The target is an autotransporter-associated beta strand repeat-containing protein from Enterobacterales, or possibly one domain of it. Its site is a set of strands and adjoining loops, engaged here by an antibody Fv.

Target sequence: QALGTSTLVTTGSVVDYAAGVDIANTIVIQSNTTQFQVLSGTATQTGQVQESGGARPLEKIGDGTLIVHQLSNSGTTTVSAGTLQ

Starting Fv: VH: QVQLVQSGAEVKKPGSSVKVSCKASGGTFSDYAYSWVRQAPGQGLEWMGGIIPIYGKANYAQKFQGRVTITADESTSTAYMELSSLRSEDTAVYYCAREGYGIFGIVIYSFNEHIIWGQGTTVTVSS VL: QSALTQPASVSASPGQSITISCTGTSSDIGNFYLVSWYQQHPGKAPKLLIFDVNQRSSGVSHRFSGSKSGNTASLTISGLQAEDEADYYCASYKGNRRYVFGTGTKVTVL

This is the structural model for those sequences.
Amino acid sequence: QALGTSTLVTTGSVVDYAAGVDIANTIVIQSNTTQFQVLSGTATQTGQVQESGGARPLEKIGDGTLIVHQLSNSGTTTVSAGTLQ
Amino acid sequence: QVQLVQSGAEVKKPGSSVKVSCKASGGTFSDYAYSWVRQAPGQGLEWMGGIIPIYGKANYAQKFQGRVTITADESTSTAYMELSSLRSEDTAVYYCAREGYGIFGIVIYSFNEHIIWGQGTTVTVSS
Amino acid sequence: QSALTQPASVSASPGQSITISCTGTSSDIGNFYLVSWYQQHPGKAPKLLIFDVNQRSSGVSHRFSGSKSGNTASLTISGLQAEDEADYYCASYKGNRRYVFGTGTKVTVL
């Protein structure tokens, strides 16, 4: 994609993945309300998921599957729907 | 700089349909989430539904499922909301709003500081 | 519940502080759900004041602050001024790309 592997910073955002994508961008969680959503199918987060400003929780939502290669947040990770690998 | 410009006021009869447009100017169109919100006279804000043009699918509030159709036309940078089987209770101001941003394969949204509202479109349903 | 519950009205004199509550369920407000607050003057589109529970939108006075505890979010307006007289709405993301607004609160400056 045109922006390559730039770092994405979330501030209380829903990160909504399309089915079948592979995201190499680093994601930095900067709030306690961040949700990763895969509504259907499978998406892959190959870029690292990092945190800043403290231990950040993360919630997986949506019935689809998110495959995460390197999840580095130290707050609670909650899977409310579907699968987080 | 970026503006959402909606189509003009409409007077409609019960049982007909209305289609309100929302044109985005001064920026890209497809990388955002678009919502439709209405407000009847003297009443509060009511979320009707939305669309993320990159994904091409609309989502609707349960109350409007089956009566509302939300679409997007990338060639004109315009989102649309069509409400069918109009009733007097549908008399309201209809707003579009844009939020979020996207890159290939993801959209990030949160009703955050990037939200922009259109000016509103008054729809009056009367016999 | 199809809307978040807010008090219908709140009033106070200039210079005082008020707090507006916004109550939902854990699926509306809970630990991970985003809460925002909007101000609306008559005839105008809503204006975003607070997003992500307690983050002020650009250009919004520090007199506005937000918080959340359990299933209740709160907007506090300190140093109340005449221009704060307006309707106030909370909103929350409910998952599956769906949102919900609160019932609205009319603030009157006495």

Nothing here has been assayed: structures and effects on binding are all computed. Binder residues are marked HC (heavy chain) or LC (light chain) and numbered sequentially along each chain; unmarked residues are the target's.

At the start, CDR-H3 runs alongside a target strand, with HC Gly105, HC Val107 and HC Tyr109 making backbone hydrogen bonds to Ala18, Asp16 and Val14, respectively. The LC loops cover the neighboring surface around Thr33, Gln35 and Gln37. Each candidate is made from, and compared with, the incumbent, the best design so far.

The first candidate, LC Y93D, is expected to be a weaker binder. LC Tyr93, in CDR-L3, rests against Val14 and hydrogen-bonds to Gln37. A short, charged aspartate seems ill suited to that double role, although the variant cannot be placed reliably on the target.

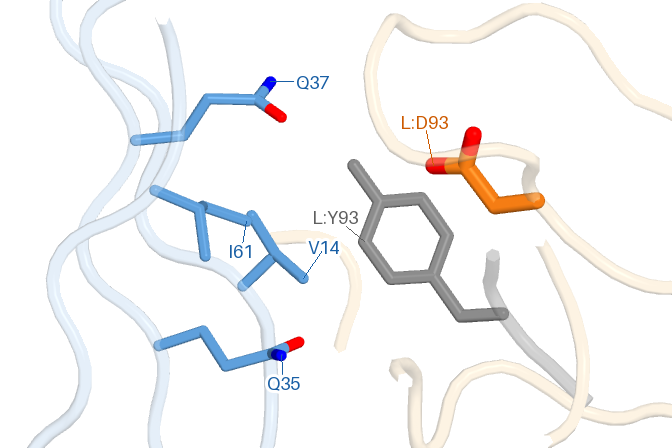
LC Y93D, with the old side chain gray, the new one orange, and target Val14, Gln35, Gln37 and Ile61 blue. Dashes in these pictures mark polar contacts in a single prediction; only those that persist from model to model count as bonds in the text.

Combining HC V107K with HC Y109M gives a predicted loss. Both original residues pair with the target backbone, and HC Tyr109 also hydrogen-bonds to Asp16 and Gln37. Methionine lacks the hydroxyl, and lysine favors strands less than valine does, but without a dependable pose neither mutation can be singled out.

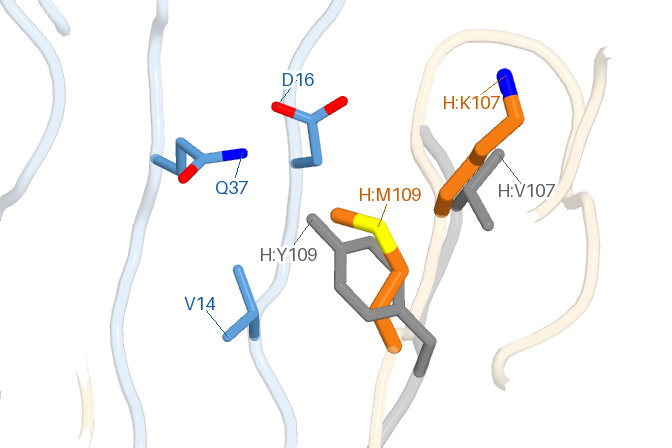
HC V107K and HC Y109M with target Val14, Asp16 and Gln37.

The pair HC Y55M and HC F104G is predicted to stabilize the complex. In CDR-H2, methionine keeps the tyrosine's contact with Ala18 but drops its hydrogen bond to the Asp16 backbone. In CDR-H3, glycine gives up the phenylalanine's hold on Gln1 and only grazes Val21 and Ile23, while HC Ile108 gains contact with Leu8. Shedding bulk may let the loops settle, though the contributions cannot be separated. Both mutations are carried forward.

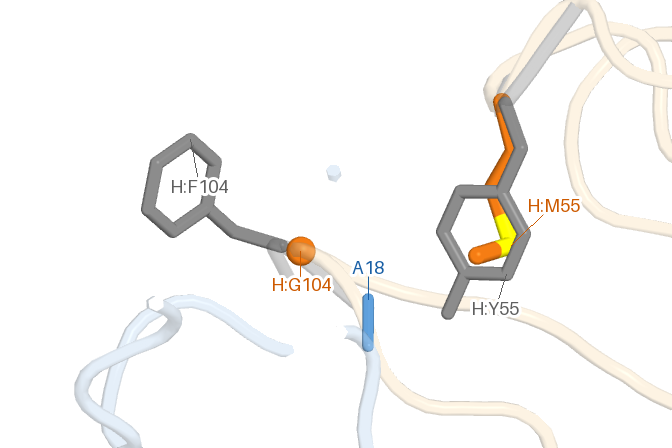
HC Y55M and HC F104G with target Ala18, the old binder overlaid on the new pose.

LC F32L with LC R97T brings a large predicted loss. In the incumbent, LC Phe32 of CDR-L1 lies against Ile61, while LC Arg97 of CDR-L3 contacts Leu39 and forms a salt bridge with Asp16. No trustworthy pose emerges, but removing both an aromatic face and a complementary charge is a plausible cause.

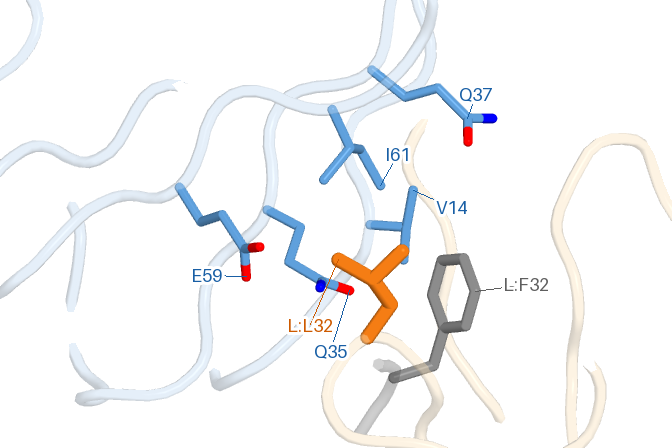
LC F32L, overlaid on the earlier pose, with target Val14, Gln35, Gln37, Glu59 and Ile61.

The candidate bearing HC Y101L and HC G105A underperforms in silico. Leucine loses the tyrosine's faint contact with Leu8. Alanine retains the backbone bond to Ala18 and adds contact with Gln1 and Val21, but the pose shifts and LC contacts rearrange. The added methyl may crowd the loop, though either mutation could be responsible.

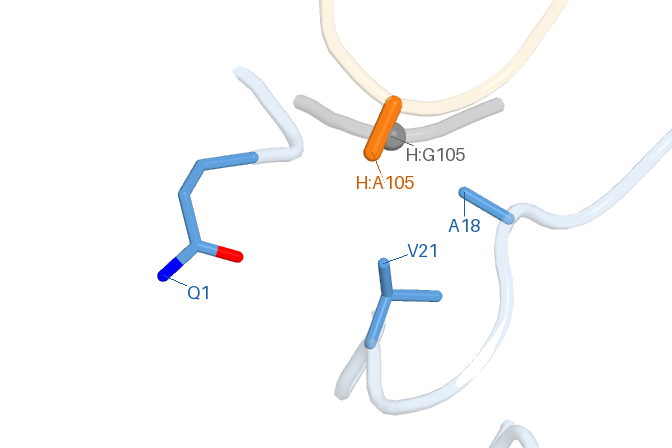
HC G105A with target Gln1, Ala18 and Val21.

HC G102H is predicted to destabilize the complex. Neither residue at this CDR-H3 position steadily touches the target. HC Ile108 loses Leu8 and LC Leu34 trades Val14 for Gly12, among other changes, suggesting an indirect effect through loop shape.

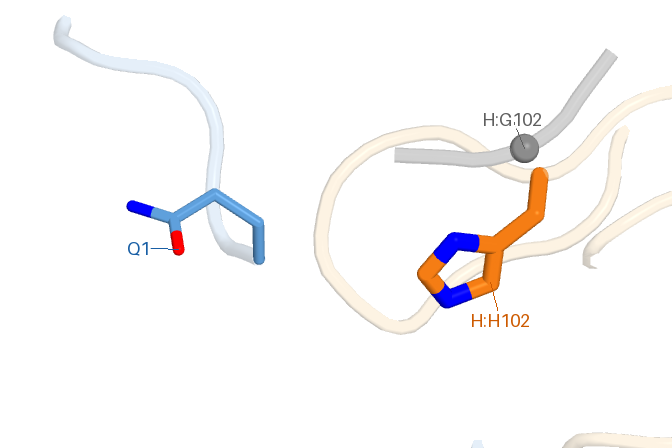
HC G102H with target Gln1.

With LC Y93V, the Fv is expected to be a weaker binder. Valine keeps neither the tyrosine's packing against Val14 nor its hydrogen bond to Gln37, and LC Leu34 also leaves Val14. Hydrophobicity alone appears insufficient without the tyrosine's reach and polar tip.

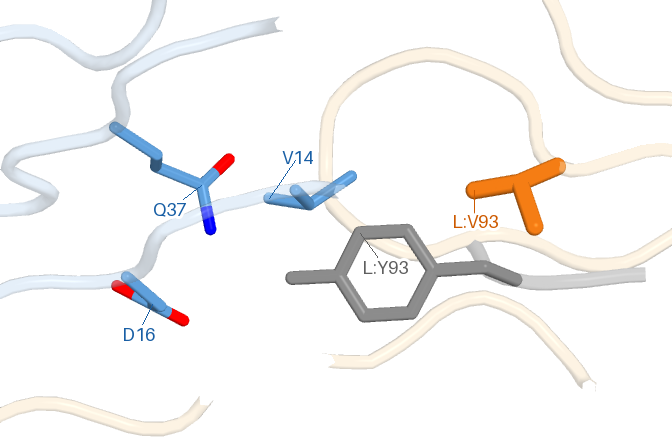
LC Y93V with target Val14, Asp16 and Gln37.

Together, HC D31T and LC L34I produce a predicted loss. The HC position, in CDR-H1, makes no lasting contact before or after. In CDR-L1, isoleucine meets Gly12 and Ser13 where leucine met Val14, and LC Asn31 loses its backbone bond to Gln35. Branching nearer the backbone may reposition this loop.

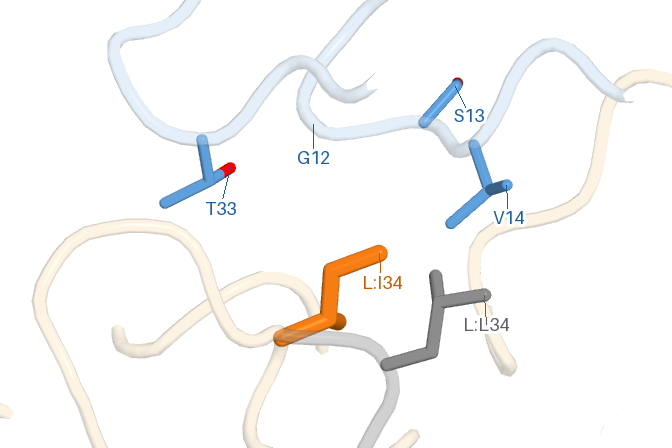
LC L34I with target Gly12, Ser13, Val14 and Thr33.

HC I108H underperforms the incumbent in silico. This CDR-H3 isoleucine sits against Leu8, whereas histidine merely brushes Val14. The salt bridge from LC Arg97 to Asp16 and the bond from LC Tyr93 to Gln37 also disappear, so a nonpolar anchor here may help align the wider interface.

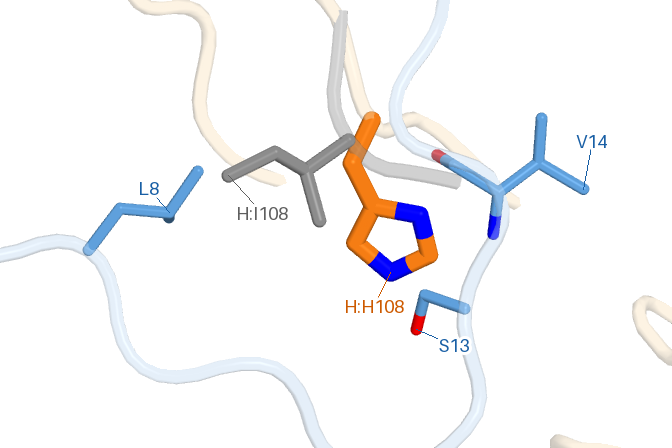
HC I108H with target Leu8, Ser13 and Val14.

HC D31N plus HC G102V is predicted to destabilize the complex. Neither position engages the target steadily, and the LC even gains packing at Gln35 and Leu39, so the contacts do not explain the result. As with histidine, valine may restrict a conformation open to HC Gly102.

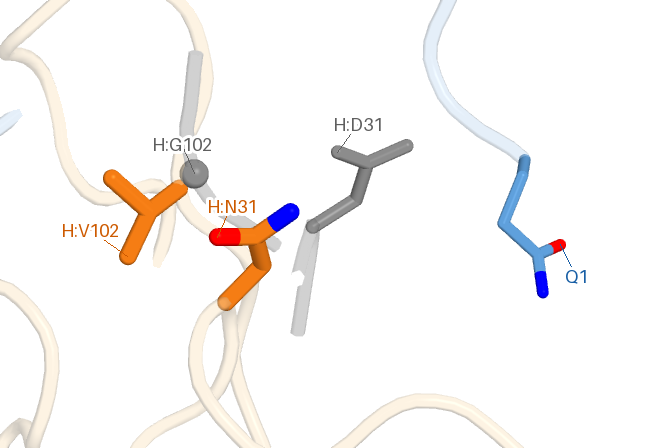
HC D31N and HC G102V with target Gln1.

The candidate with LC Y93R and LC N96S is expected to be a weaker binder. In CDR-L3, serine hydrogen-bonds to Gln37 where asparagine only skimmed Leu39. Arginine, however, replaces the tyrosine's packing and hydrogen bond with glancing contact at Val14 and Gln35, and the pose moves. The missing ring is again a likely cause.

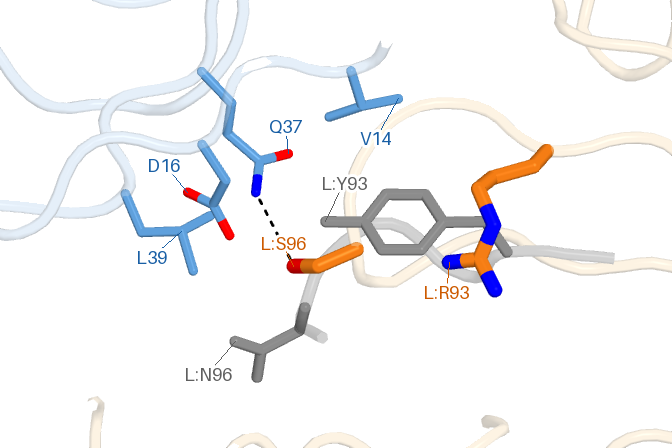
LC Y93R and LC N96S with target Val14, Asp16, Gln37 and Leu39.

HC N112D brings a large predicted gain and joins the incumbent. Neither asparagine nor aspartate at this CDR-H3 position holds a target contact. Elsewhere, HC Ile108 reaches Thr10, LC Asp52 hydrogen-bonds to Ser13, and LC Tyr93 leans on Gln37. The new charge may help organize the loop, but direct contacts cannot account for the effect.

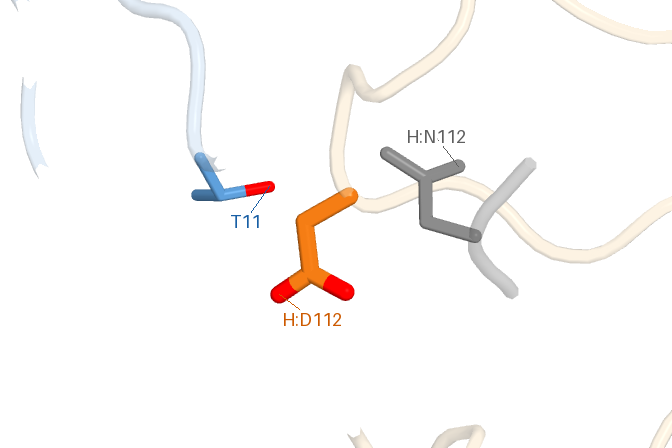
HC N112D with target Thr11, the old binder overlaid on the new pose.

HC I108M with HC Y109R is predicted to destabilize the complex greatly. In the incumbent, the isoleucine nestles among Leu8, Thr10 and Val15, and the tyrosine lies over Val14 and Asp16. The variant has no reliable placement; flexible side chains may fail to support this stretch of strand pairing.

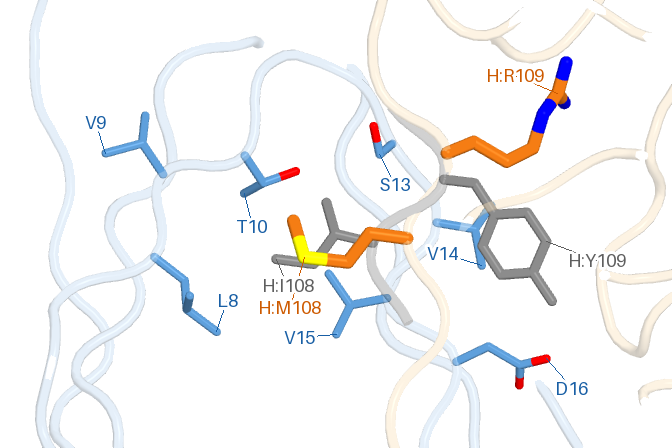
HC I108M and HC Y109R with target Leu8 to Thr10 and Ser13 to Asp16.

LC Y33H outperforms the incumbent in silico and is retained. The CDR-L1 tyrosine touches Thr33, while the smaller histidine has no persistent contact. LC Phe32 exchanges Ile61 for Thr33, HC Tyr109 bonds to Gln37, and HC Ser110 bonds to the Gly12 backbone. Some other contacts lapse, but the smaller ring may let its neighbors fit better.

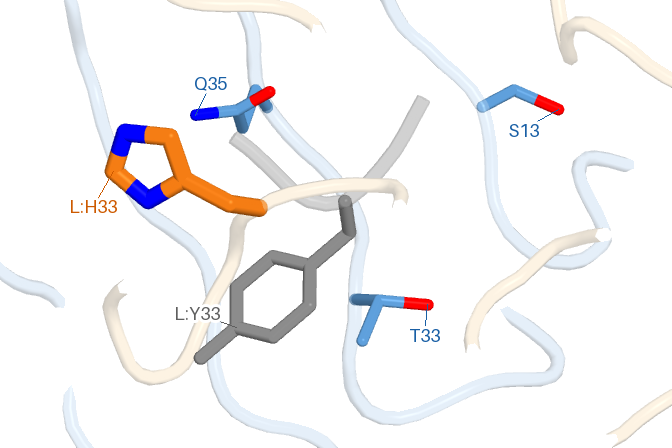
LC Y33H with target Ser13, Thr33 and Gln35.

LC L34V yields a predicted loss. Leucine spans Gly12 and Ser13, but the shorter valine reaches only Gly12. HC Ser110 also loses its hydrogen bonds to those residues, suggesting that leucine helps hold both chains against this part of the target.

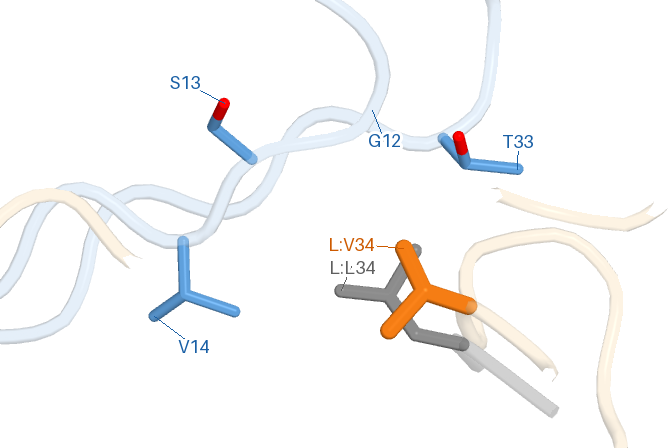
LC L34V with target Gly12, Ser13, Val14 and Thr33.

The LC D52T candidate is expected to be a much weaker binder. The CDR-L2 aspartate hydrogen-bonds to Thr33, whereas threonine makes only marginal contact with Gly12, and HC Ser110 loses its bond to the Gly12 backbone. A carboxylate is a good acceptor for a hydroxyl, and a shorter, neutral group apparently cannot substitute here.

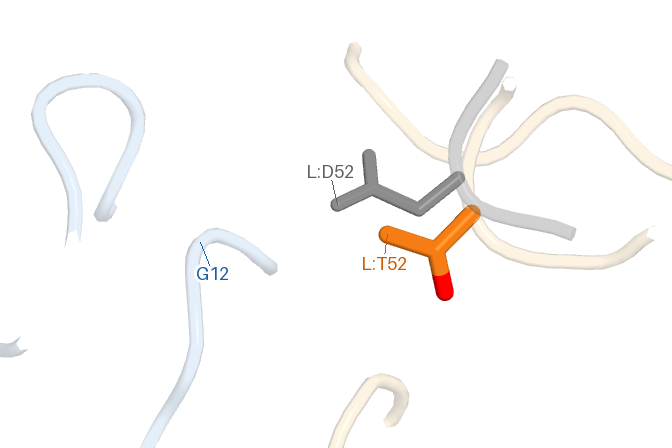
LC D52T with target Gly12, the old binder overlaid on the new pose.

LC L34M underperforms in silico. Methionine keeps the leucine's contacts with Gly12 and Ser13 and adds Val14, yet HC Ser110 again loses its bond to Gly12, and LC Phe32 leaves Thr33. Taken with valine and isoleucine, this suggests that shape matters more here than added contact.

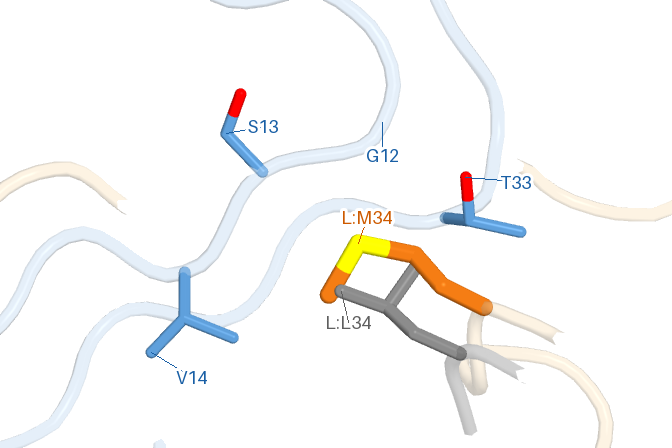
LC L34M with target Gly12, Ser13, Val14 and Thr33.

On its own, HC Y109R gives a predicted loss. Arginine preserves the backbone bond to Val14 but not the tyrosine's packing against Val14 and Asp16 or its hydrogen bonds to Asp16 and Gln37. No salt bridge to Asp16 forms in exchange, so backbone pairing and a nearby opposite charge seem unable to replace the phenol ring.

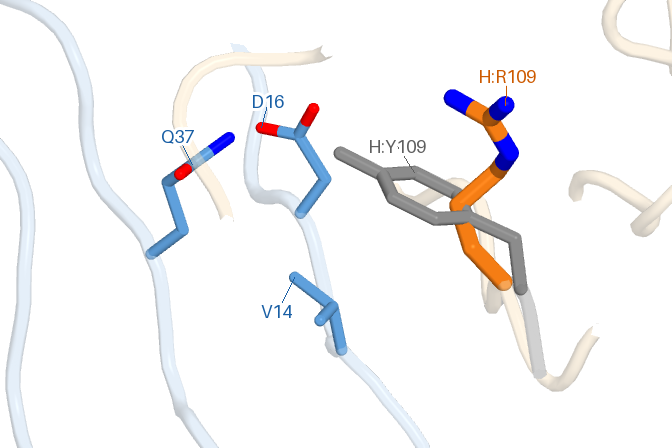
HC Y109R with target Val14, Asp16 and Gln37.

The best design overall carries HC Y55M, HC F104G, HC N112D and LC Y33H. It is expected to be a much stronger binder than the starting Fv, and its interface is predicted with confidence.

Final Fv: VH: QVQLVQSGAEVKKPGSSVKVSCKASGGTFSDYAYSWVRQAPGQGLEWMGGIIPIMGKANYAQKFQGRVTITADESTSTAYMELSSLRSEDTAVYYCAREGYGIGGIVIYSFDEHIIWGQGTTVTVSS VL: QSALTQPASVSASPGQSITISCTGTSSDIGNFHLVSWYQQHPGKAPKLLIFDVNQRSSGVSHRFSGSKSGNTASLTISGLQAEDEADYYCASYKGNRRYVFGTGTKVTVL

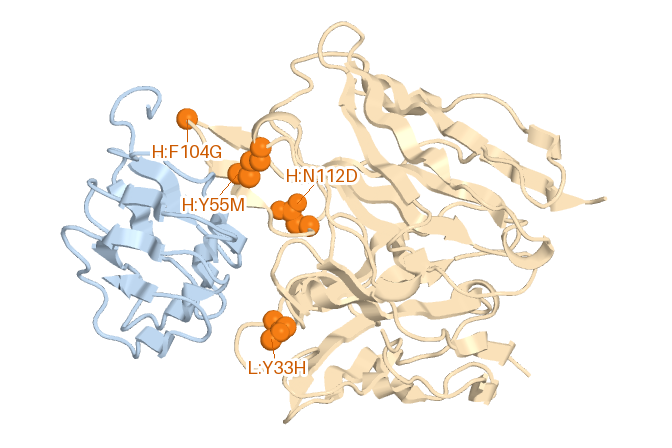
The final complex, with the target pale blue, the binder pale orange and the mutated side chains as orange spheres.

The predictions favor a CDR-H3 that pairs its backbone with Val14, Asp16 and Ala18 through HC Tyr109, HC Val107 and HC Gly105. Nonpolar side chains flank that pairing: HC Ile103 at Leu8, HC Ile106 at Tyr17 and Ile23, HC Ile108 at Val15, and HC Met55 over Asp16 to Ala18. HC Tyr109 and LC Tyr93 supply rings for Val14 and hydroxyls for Gln37, LC Phe32 covers the patch from Thr33 and Gln35 across to Glu59, and LC Leu34 fits Gly12 and Ser13. The polar anchors are LC Asp52 at Thr33, LC Arg97 at Asp16, and HC Ser110 at Gly12 and Ser13.

The predictions disfavor replacing either central tyrosine, exchanging LC Asp52 for threonine, reshaping LC Leu34, putting histidine in place of HC Ile108, or adding bulk at HC Gly102. They favor keeping this core and adjusting its margins, with aspartate at HC 112, histidine at LC 33 and, as a pair, methionine at HC 55 and glycine at HC 104.